The target is a YgiT family zinc finger protein, or possibly one domain of it.

Target sequence: MKEQQIHWCDKCNKEVQFEEDKHFIERDETLTFKGETVTVIGAKIPVCHVCNNEITDEKLDTKIMQSAIKLWEEKTGKRFK

Starting nanobody, numbered sequentially along the chain: QVQLVESGGGLVQAGDSLRLSCAASGRLPGIYAFGWFRQALGKEREFVAVITGIDDSTYYTDSVKGRFTISRDNAKNTVYLQMNSLKPEDTAVYYCARLRFAAIDPEDVGGRVAYWGQGTQVTVSS

Here is the predicted structure of the unmutated complex.
């Protein structure tokens, strides 16, 4: 049985149930680090299941950030930190 | 369950300093950036300052550069805005915000806010 989470949705002004394998959209997400832009292809963006507003989820957001940092290091030849 | 509570606002005279605090209801995750925005009466909410979660890089709107300093204390789950040399033009409701990502492009900051605080009033008299 998958762990249920509760996240706050600012648009709904309430807590909503969240399931990381259901409540996301996929899109290419462009992020800029230290003046260099990278694009994470097919990023899973957490959304509120009630209103589809974009929300935060640490697991999904961490995967996006880890991918972005890897792309940035490949592009620049530098360590991110 | 994410709650952001601002404090430290008040009425001060031009030239004074204030420190705003933003207490988070839980840990400050390093993958998110945190910022301060402000809204003067009759105006739209505008960006003031942001601090990234990954490397603590900071960015400021031009009108506050050199006067305001954003910082964070992860042990206290708190973000601060030190405001020096205050001017009447700084009068506004100041909002703490958590952004969706740690990556910061000043042009994108406003569109990335996921959660807002309730706001604290700062009034600067001449």
């Amino acid at each position: 049985m998958k762990e249920q989470q509760i996240h706050w949705c600012d648009k709904c002004n309430k807590e909503v149930q969240f399931e990381e394998d259901k409540h996301f959209i996929e899109r290419d997400e462009t992020l800029t680090f230290k003046g260099e832009t990278v694009t994470v292809i097919g990023a899973k963006i957490p959304v509120c299941h009630v209103c589809n507003n974009e929300i935060t989820d640490e697991k999904l957001d961490t995967k996006i950030m880890q991918s972005a940092i890897k792309l940035w290091e490949e592009k620049t030849g530098k360590r991110f930190k | 369950q994410v709650q952001l509570v601002e404090s430290g606002g008040g009425l001060v005279q031009a030239g004074d300093s204030l420190r705003l605090s933003c207490a988070a209801s839980g840990r400050l995750p390093g993958i998110y950036a945190f910022g301060w925005f402000r809204q003067a009466l009759g105006k739209e909410r505008e960006f003031v300052a942001v601090i990234t979660g990954i490397d603590d890089s900071t960015y400021y709107t031009d009108s506050v550069k050199g006067r305001f300093t954003i910082s964070r204390d992860n042990a206290k789950n708190t973000v601060y805005l030190q405001m020096n040399s205050l001017k009447p033009e700084d009068t506004a409701v100041y909002y703490c915000a958590r952004l969706r990502f740690a990556a910061i492009d000043p042009e994108d900051v406003g569109g990335r806010v996921a959660y807002w605080g309730q706001g604290t009033q700062v009034t600067v008299s001449s």

Every structure and binding effect described here is a computed prediction, and nothing has been measured.

## Candidate 1: position 114

With isoleucine in place of Ala114 in the binder's CDR3, predicted binding is stronger. Alanine only grazes the target's Asp10 and Thr56, while isoleucine rests against Ile55 and Thr56, probably burying more nonpolar surface. The binder's Arg100 also gains contacts, though its Arg98 and Ala103 lose theirs. This becomes the reference, the best design so far.

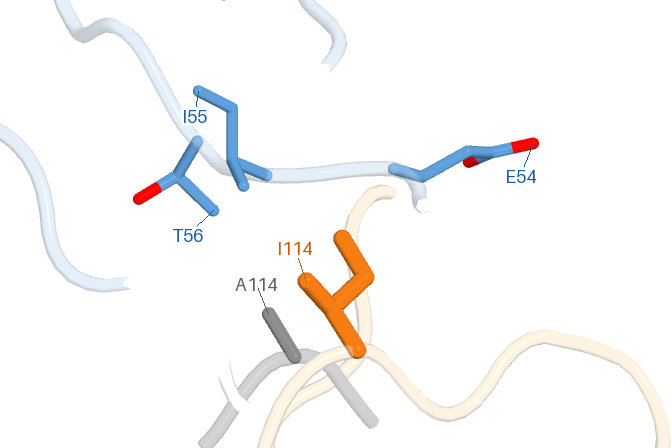
Isoleucine in place of Ala114 near the target's Glu54, Ile55 and Thr56, with the old side chain gray, the new one orange and target residues blue. Dashes in these pictures mark polar contacts in a single prediction; the text follows the consensus of the predictions, so the two can differ.

## Candidate 2: positions 32, 55 and 115

Aspartate in place of Tyr32, isoleucine in place of Asp55 and histidine in place of Tyr115 make the nanobody far less likely to bind, by the model. No reliable pose emerges. In the reference, Tyr32 hydrogen-bonds to the target's Asp61, which an aspartate could repel, and Tyr115 lies against the target's Trp8, Asp10 and Thr56. Either substitution could be costly.

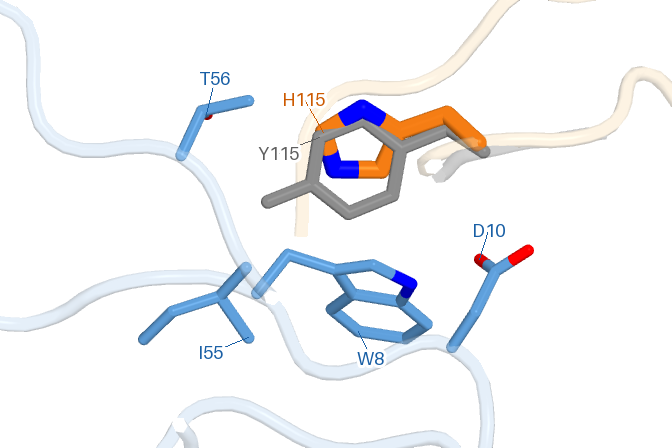
Histidine in place of Tyr115, laid onto the reference pose, near the target's Trp8, Asp10 and Thr56.

## Candidate 3: positions 54, 100 and 115

Threonine in place of Ile54, threonine in place of Arg100 and tryptophan in place of Tyr115 are predicted to weaken binding greatly, leaving the pose uncertain. The reference's Arg100 forms salt bridges with the target's Glu54 and Asp61, which a short, neutral threonine cannot reproduce. The other substitutions also alter contact residues, so the cause stays open.

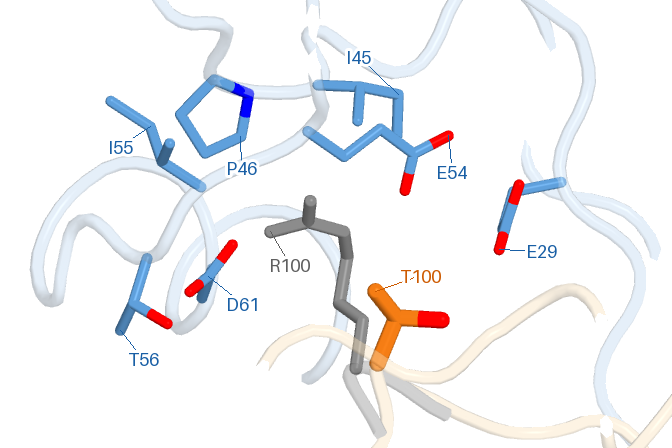
Threonine in place of Arg100 near the target's Glu54, Ile55 and Asp61.

## Candidate 4: position 31

Tyrosine in place of Ile31, in CDR1, gives weaker predicted binding. Isoleucine sits against the target's helical Asp61 and Thr62. Tyrosine hydrogen-bonds to Thr62 and reaches Met65 but leaves Asp61, and the binder's Arg27 loses its salt bridge to the target's Glu58. The ring may be too bulky here.

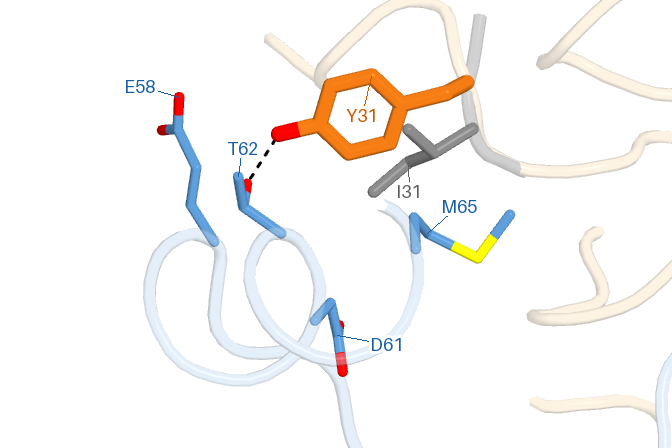
Tyrosine in place of Ile31 near the target's Asp61, Thr62 and Met65.

## Candidate 5: positions 32, 112 and 114

With glutamate in place of Tyr32, aspartate in place of Arg112 and glutamate in place of Ile114, predicted binding is much weaker. The model cannot settle on a pose. Acids replace the binder's partners for the target's Asp61, Glu29 and Ile55, so charge repulsion and lost nonpolar contact are both plausible causes.

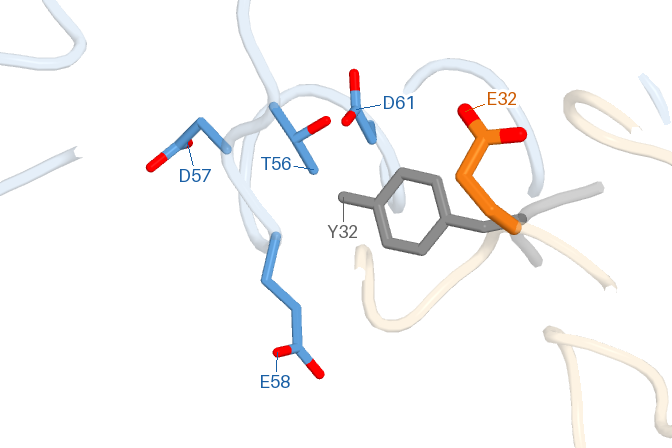
Glutamate in place of Tyr32 near the target's Asp57, Glu58 and Asp61.

## Candidate 6: positions 29, 100 and 104

Glutamate in place of Pro29, alanine in place of Arg100 and phenylalanine in place of Ile104 are predicted to weaken binding. Alanine only brushes the target's Glu54 and Asp61, and the missing salt bridges seem the likeliest cost. However, the phenylalanine also loosens contact with the target's Thr32, and the glutamate finds no lasting partner.

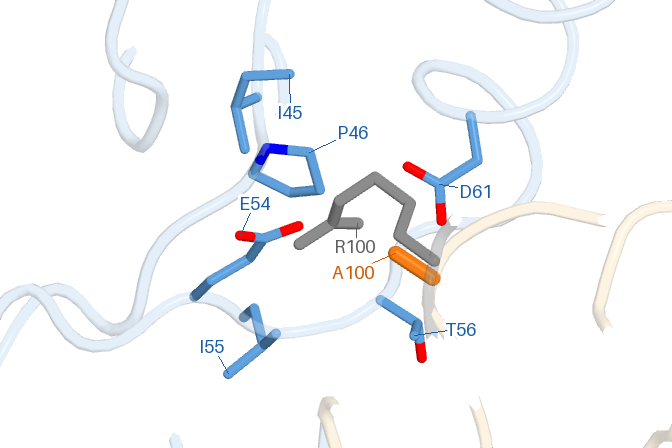
Alanine in place of Arg100 near the target's Pro46, Glu54 and Asp61.

## Candidate 7: positions 29, 32 and 54

Alanine in place of Pro29, asparagine in place of Tyr32 and valine in place of Ile54 make binding more likely, by the model. Asparagine keeps the hydrogen bond to the target's Asp61 without a ring, valine still meets the target's Met65 and Phe80, and alanine makes no stable contact. The binder's Asp55 now reaches Phe80 too, but the contacts do not clearly explain the gain. All three substitutions enter the reference.

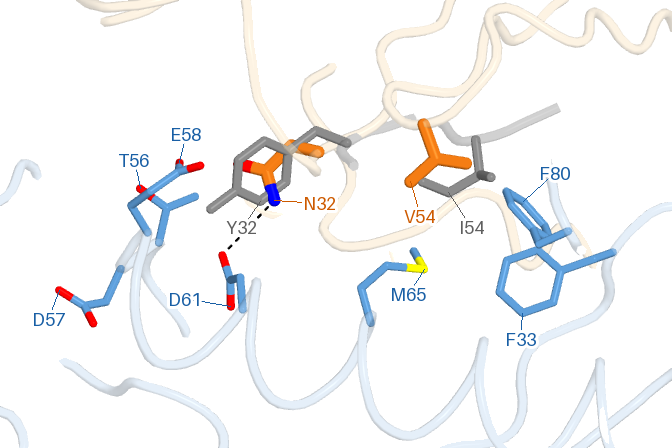
Valine in place of Ile54 and asparagine in place of Tyr32, with the target's Asp61, Met65 and Phe80.

## Candidate 8: positions 59, 103 and 115

With asparagine in place of Tyr59, leucine in place of Ala103 and aspartate in place of Tyr115, predicted binding is far weaker. The pose moves. Leucine finds the target's hydrophobic Leu31, Phe33, Ile69 and Phe80, but neither other new residue holds a contact. Tyr59 had hardly any, so losing Tyr115's grip on the target's Trp8 and Thr56 probably matters more.

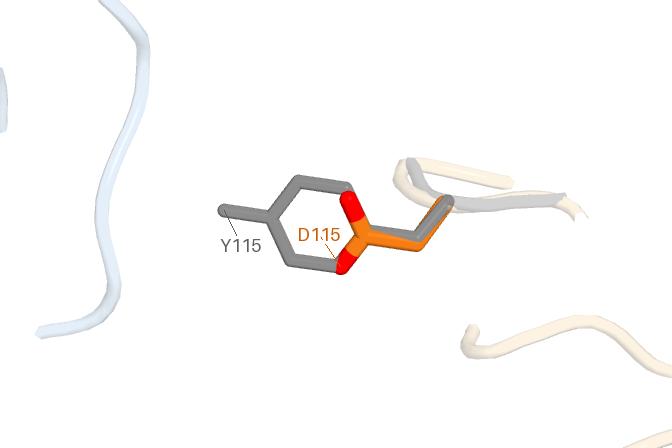
Aspartate in place of Tyr115, with the reference laid onto the candidate's pose and no target residue close enough to draw.

## Candidate 9: position 101

Methionine in place of Phe101, in CDR3, is predicted to weaken binding. Phenylalanine nestles among the target's Glu29, Leu31, Asp61, Ile64 and Met65, whereas methionine only skims Glu29 and Leu31. The binder's Asn32 also loses its hydrogen bond to Asp61. This partly hydrophobic site seems to prefer a rigid ring to a flexible chain.

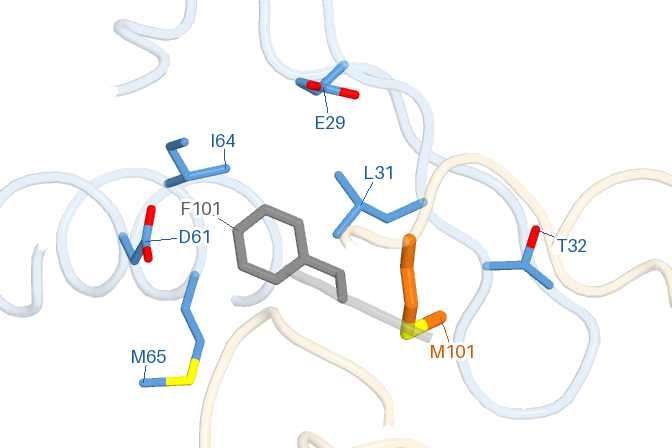
Methionine in place of Phe101 near the target's Leu31, Ile64 and Met65.

## Candidate 10: position 109

Leucine in place of Val109 leaves predicted binding about the same. Neither side chain keeps in contact with the target, which probably explains the indifference. The reference retains valine.

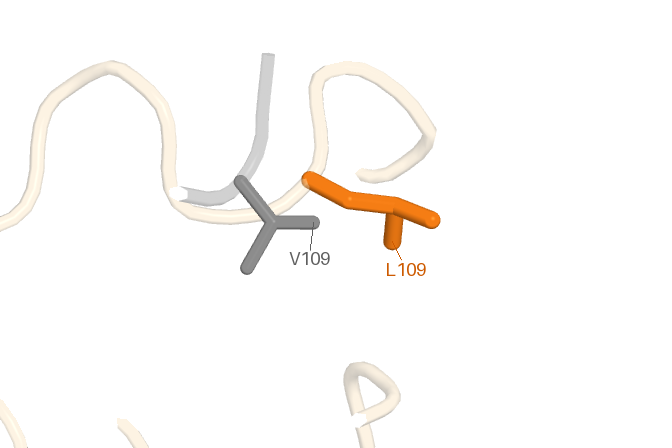
Leucine in place of Val109, with the reference laid onto the candidate's pose and no target residue within drawing range.

## Candidate 11: position 114

Glutamate in place of Ile114 makes the nanobody much less likely to bind, by the model. Contact with the target's Ile55 and Thr56 disappears, the pose changes, and CDR1 loses polar links to the target's Glu58 and Asp61. A negative charge probably suits this nonpolar spot poorly, especially with the target's Asp10 and Glu54 nearby.

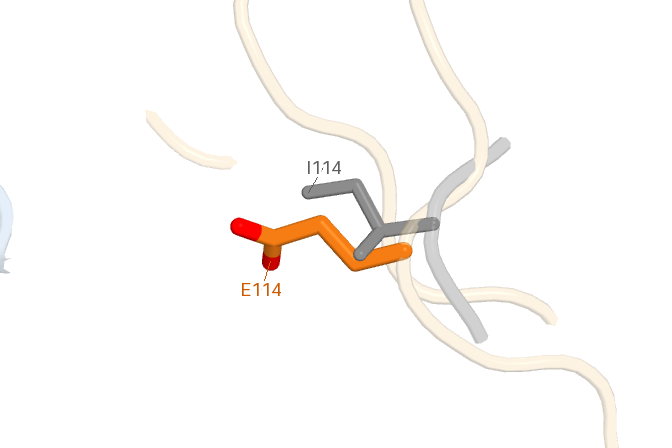
Glutamate in place of Ile114, with the reference laid onto the candidate's pose and no target residue near enough to show.

## Candidate 12: position 55

With tyrosine in place of Asp55, in CDR2, predicted binding is essentially unchanged. Tyrosine keeps contact with the target's Phe80 and adds packing and a hydrogen bond with its Lys34. Extra contacts do not guarantee a gain, and the reference keeps aspartate.

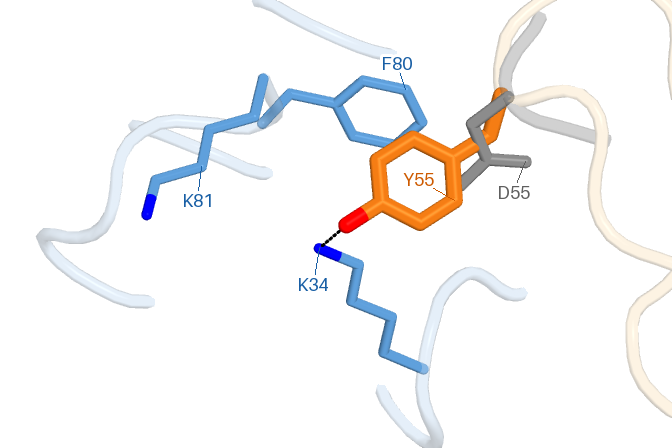
Tyrosine in place of Asp55 near the target's Lys34 and Phe80.

## Candidate 13: position 114

Asparagine in place of Ile114 is predicted to weaken binding sharply. It makes only glancing contact with the target's Asp10, Glu54, Ile55 and Thr56. Since a neutral amide fares badly too, charge alone is unlikely to explain the glutamate result. Alanine, glutamate and asparagine all lack isoleucine's nonpolar bulk.

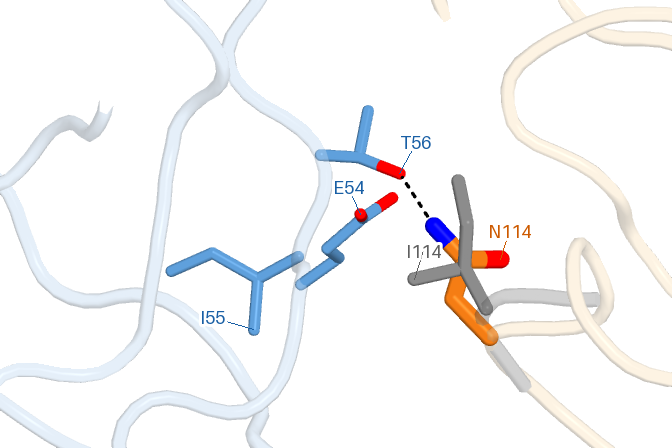
Asparagine in place of Ile114 near the target's Glu54, Ile55 and Thr56.

## Candidate 14: positions 100, 101 and 114

Glutamate in place of Arg100, tryptophan in place of Phe101 and leucine in place of Ile114 give far weaker predicted binding. No dependable pose is found. Reversing the charge beside the target's Glu54 and Asp61 is a likely cause, but the tryptophan and leucine cannot be judged separately.

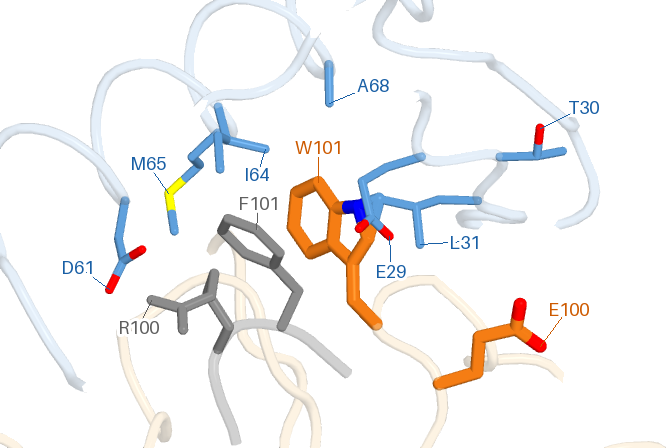
Tryptophan in place of Phe101 and glutamate in place of Arg100, near the target's Glu29, Leu31, Asp61 and Met65.

## Candidate 15: positions 100, 112 and 115

With serine in place of Arg100, aspartate in place of Arg112 and tryptophan in place of Tyr115, modelled binding is much weaker. The pose is again unresolved. The binder gives up the arginines that pair with the target's Glu29, Glu54 and Asp61, and the larger ring may fit poorly beside the target's Trp8.

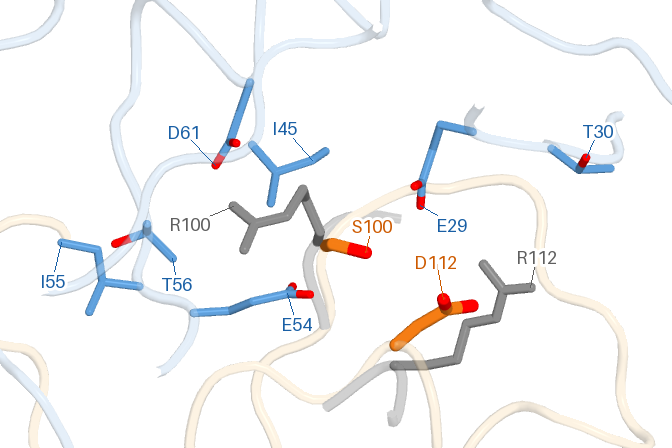
Serine in place of Arg100 and aspartate in place of Arg112, laid onto the reference pose, near the target's Glu29, Glu54 and Asp61.

## Candidate 16: positions 28, 30 and 103

Isoleucine in place of Leu28, serine in place of Gly30 and tyrosine in place of Ala103 are predicted to strengthen binding. Serine hydrogen-bonds to the target's Glu58, which glycine only grazed. Tyrosine, replacing a scarcely engaged alanine, lies against the target's Phe33 and Met65 and forms a backbone-to-backbone hydrogen bond with its Thr32. Either could explain the gain, while residue 28 makes no lasting contact. All three carry forward into the reference.

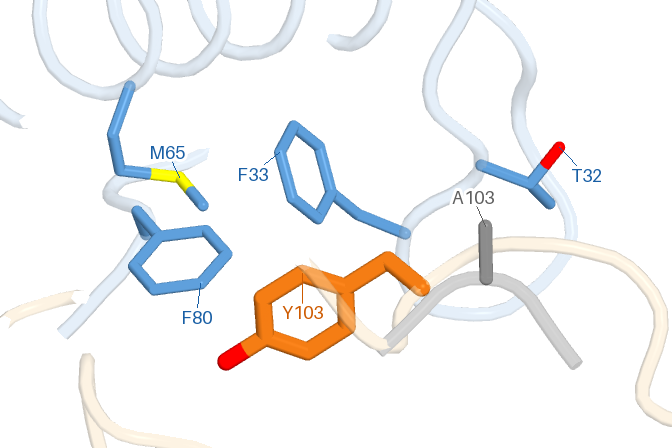
Tyrosine in place of Ala103, with the previous reference laid onto the candidate's pose, near the target's Thr32, Phe33 and Met65.

## Candidate 17: positions 32, 100 and 115

Histidine in place of Asn32, lysine in place of Arg100 and glutamine in place of Tyr115 make binding far less likely, by the model. Histidine and lysine preserve the polar links to the target, though lysine leaves the target's Ile45 and Pro46. Glutamine touches only the target's Trp8, giving up tyrosine's hydrogen bonds to the Trp8 and Thr56 backbone. Lost packing at either site may contribute.

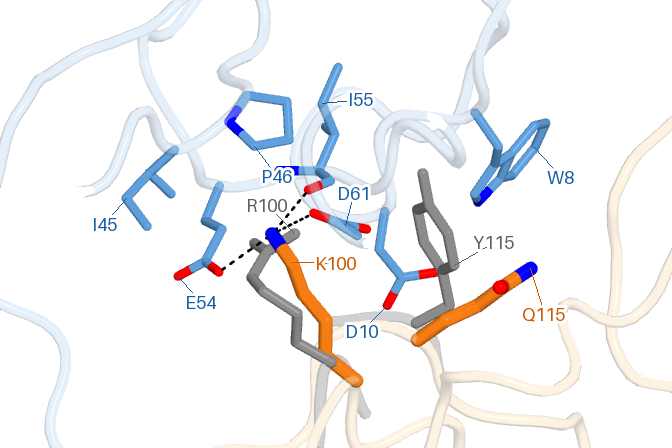
Lysine in place of Arg100 and glutamine in place of Tyr115, with the target's Trp8, Ile45, Pro46 and Glu54.

## Candidate 18: positions 100, 101 and 112

With lysine in place of Arg100, tyrosine in place of Phe101 and asparagine in place of Arg112, predicted binding is much weaker. Asparagine loses the salt bridge to the target's Glu29, which lysine and tyrosine now engage. Yet both of these leave the target's Asp61, as does the hydrogen bond from the binder's Asn32. Positive charge alone may not replace arginine's reach.

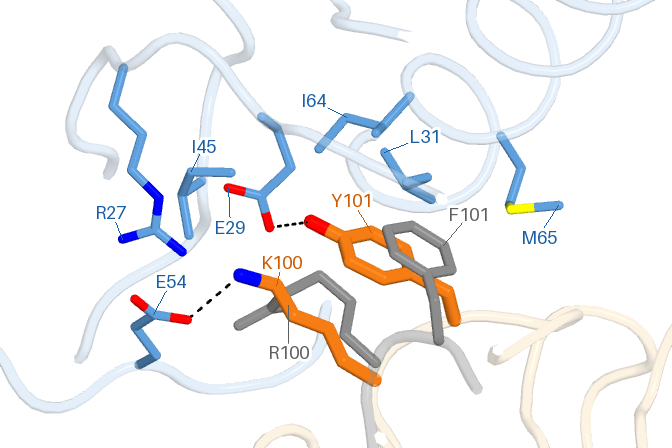
Lysine in place of Arg100 and tyrosine in place of Phe101, near the target's Glu29, Leu31 and Glu54.

## Candidate 19: positions 31, 101 and 115

Valine in place of Ile31, tyrosine in place of Phe101 and phenylalanine in place of Tyr115 are predicted to weaken binding. The shorter valine stops packing against the target's Glu58 and Met65, and tyrosine again trades the target's Asp61 for Glu29. Phenylalanine keeps the ring contacts at 115 but loses the hydrogen bonds, suggesting that the hydroxyl matters, although no substitution is isolated.

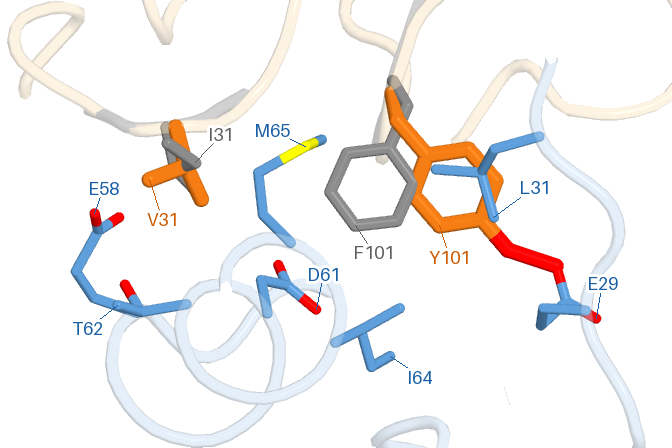
Tyrosine in place of Phe101 and valine in place of Ile31, near the target's Glu29, Glu58, Asp61 and Met65.

## The resulting design

The best design is candidate 16, which also carries the substitutions from candidates 1 and 7. Its predicted binding is far stronger than the starting nanobody's, and its interface is modelled with confidence.

Final sequence: QVQLVESGGGLVQAGDSLRLSCAASGRIASINAFGWFRQALGKEREFVAVITGVDDSTYYTDSVKGRFTISRDNAKNTVYLQMNSLKPEDTAVYYCARLRFAYIDPEDVGGRVIYWGQGTQVTVSS

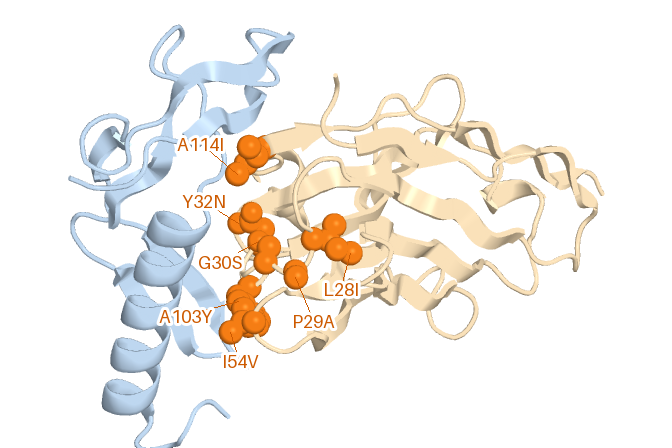
The whole final complex, with the target pale blue, the binder pale orange and side chains that differ from the start as orange spheres.

## What this target wants

The predictions favor a CDR3 that combines nonpolar packing with positive charge. Single substitutions give the clearest support for the binder's Ile114 against the target's Ile55 and Thr56, and its Phe101 against the target's Leu31, Ile64 and Met65. Combined substitutions suggest keeping Arg100 for the target's Glu54 and Asp61, Arg112 for its Glu29, Tyr115 for its Trp8 and Thr56, and Tyr103 for its Phe33 and Met65.

In CDR1, the model favors a compact, nonpolar Ile31 flanked by neutral hydrogen-bond donors, with Ser30 facing the target's Glu58 and Asn32 its Asp61. In CDR2, a small hydrophobic residue at 54 meets the target's Met65 and Phe80. Binder positions 55 and 109 tolerate the single substitutions tried.

The predictions argue against polar residues at binder position 114, a bulky ring at 31, methionine at 101 and acids facing the target's acidic patches. Every candidate that replaces the binder's Arg100 or Tyr115 has weaker predicted binding, though always with other substitutions alongside.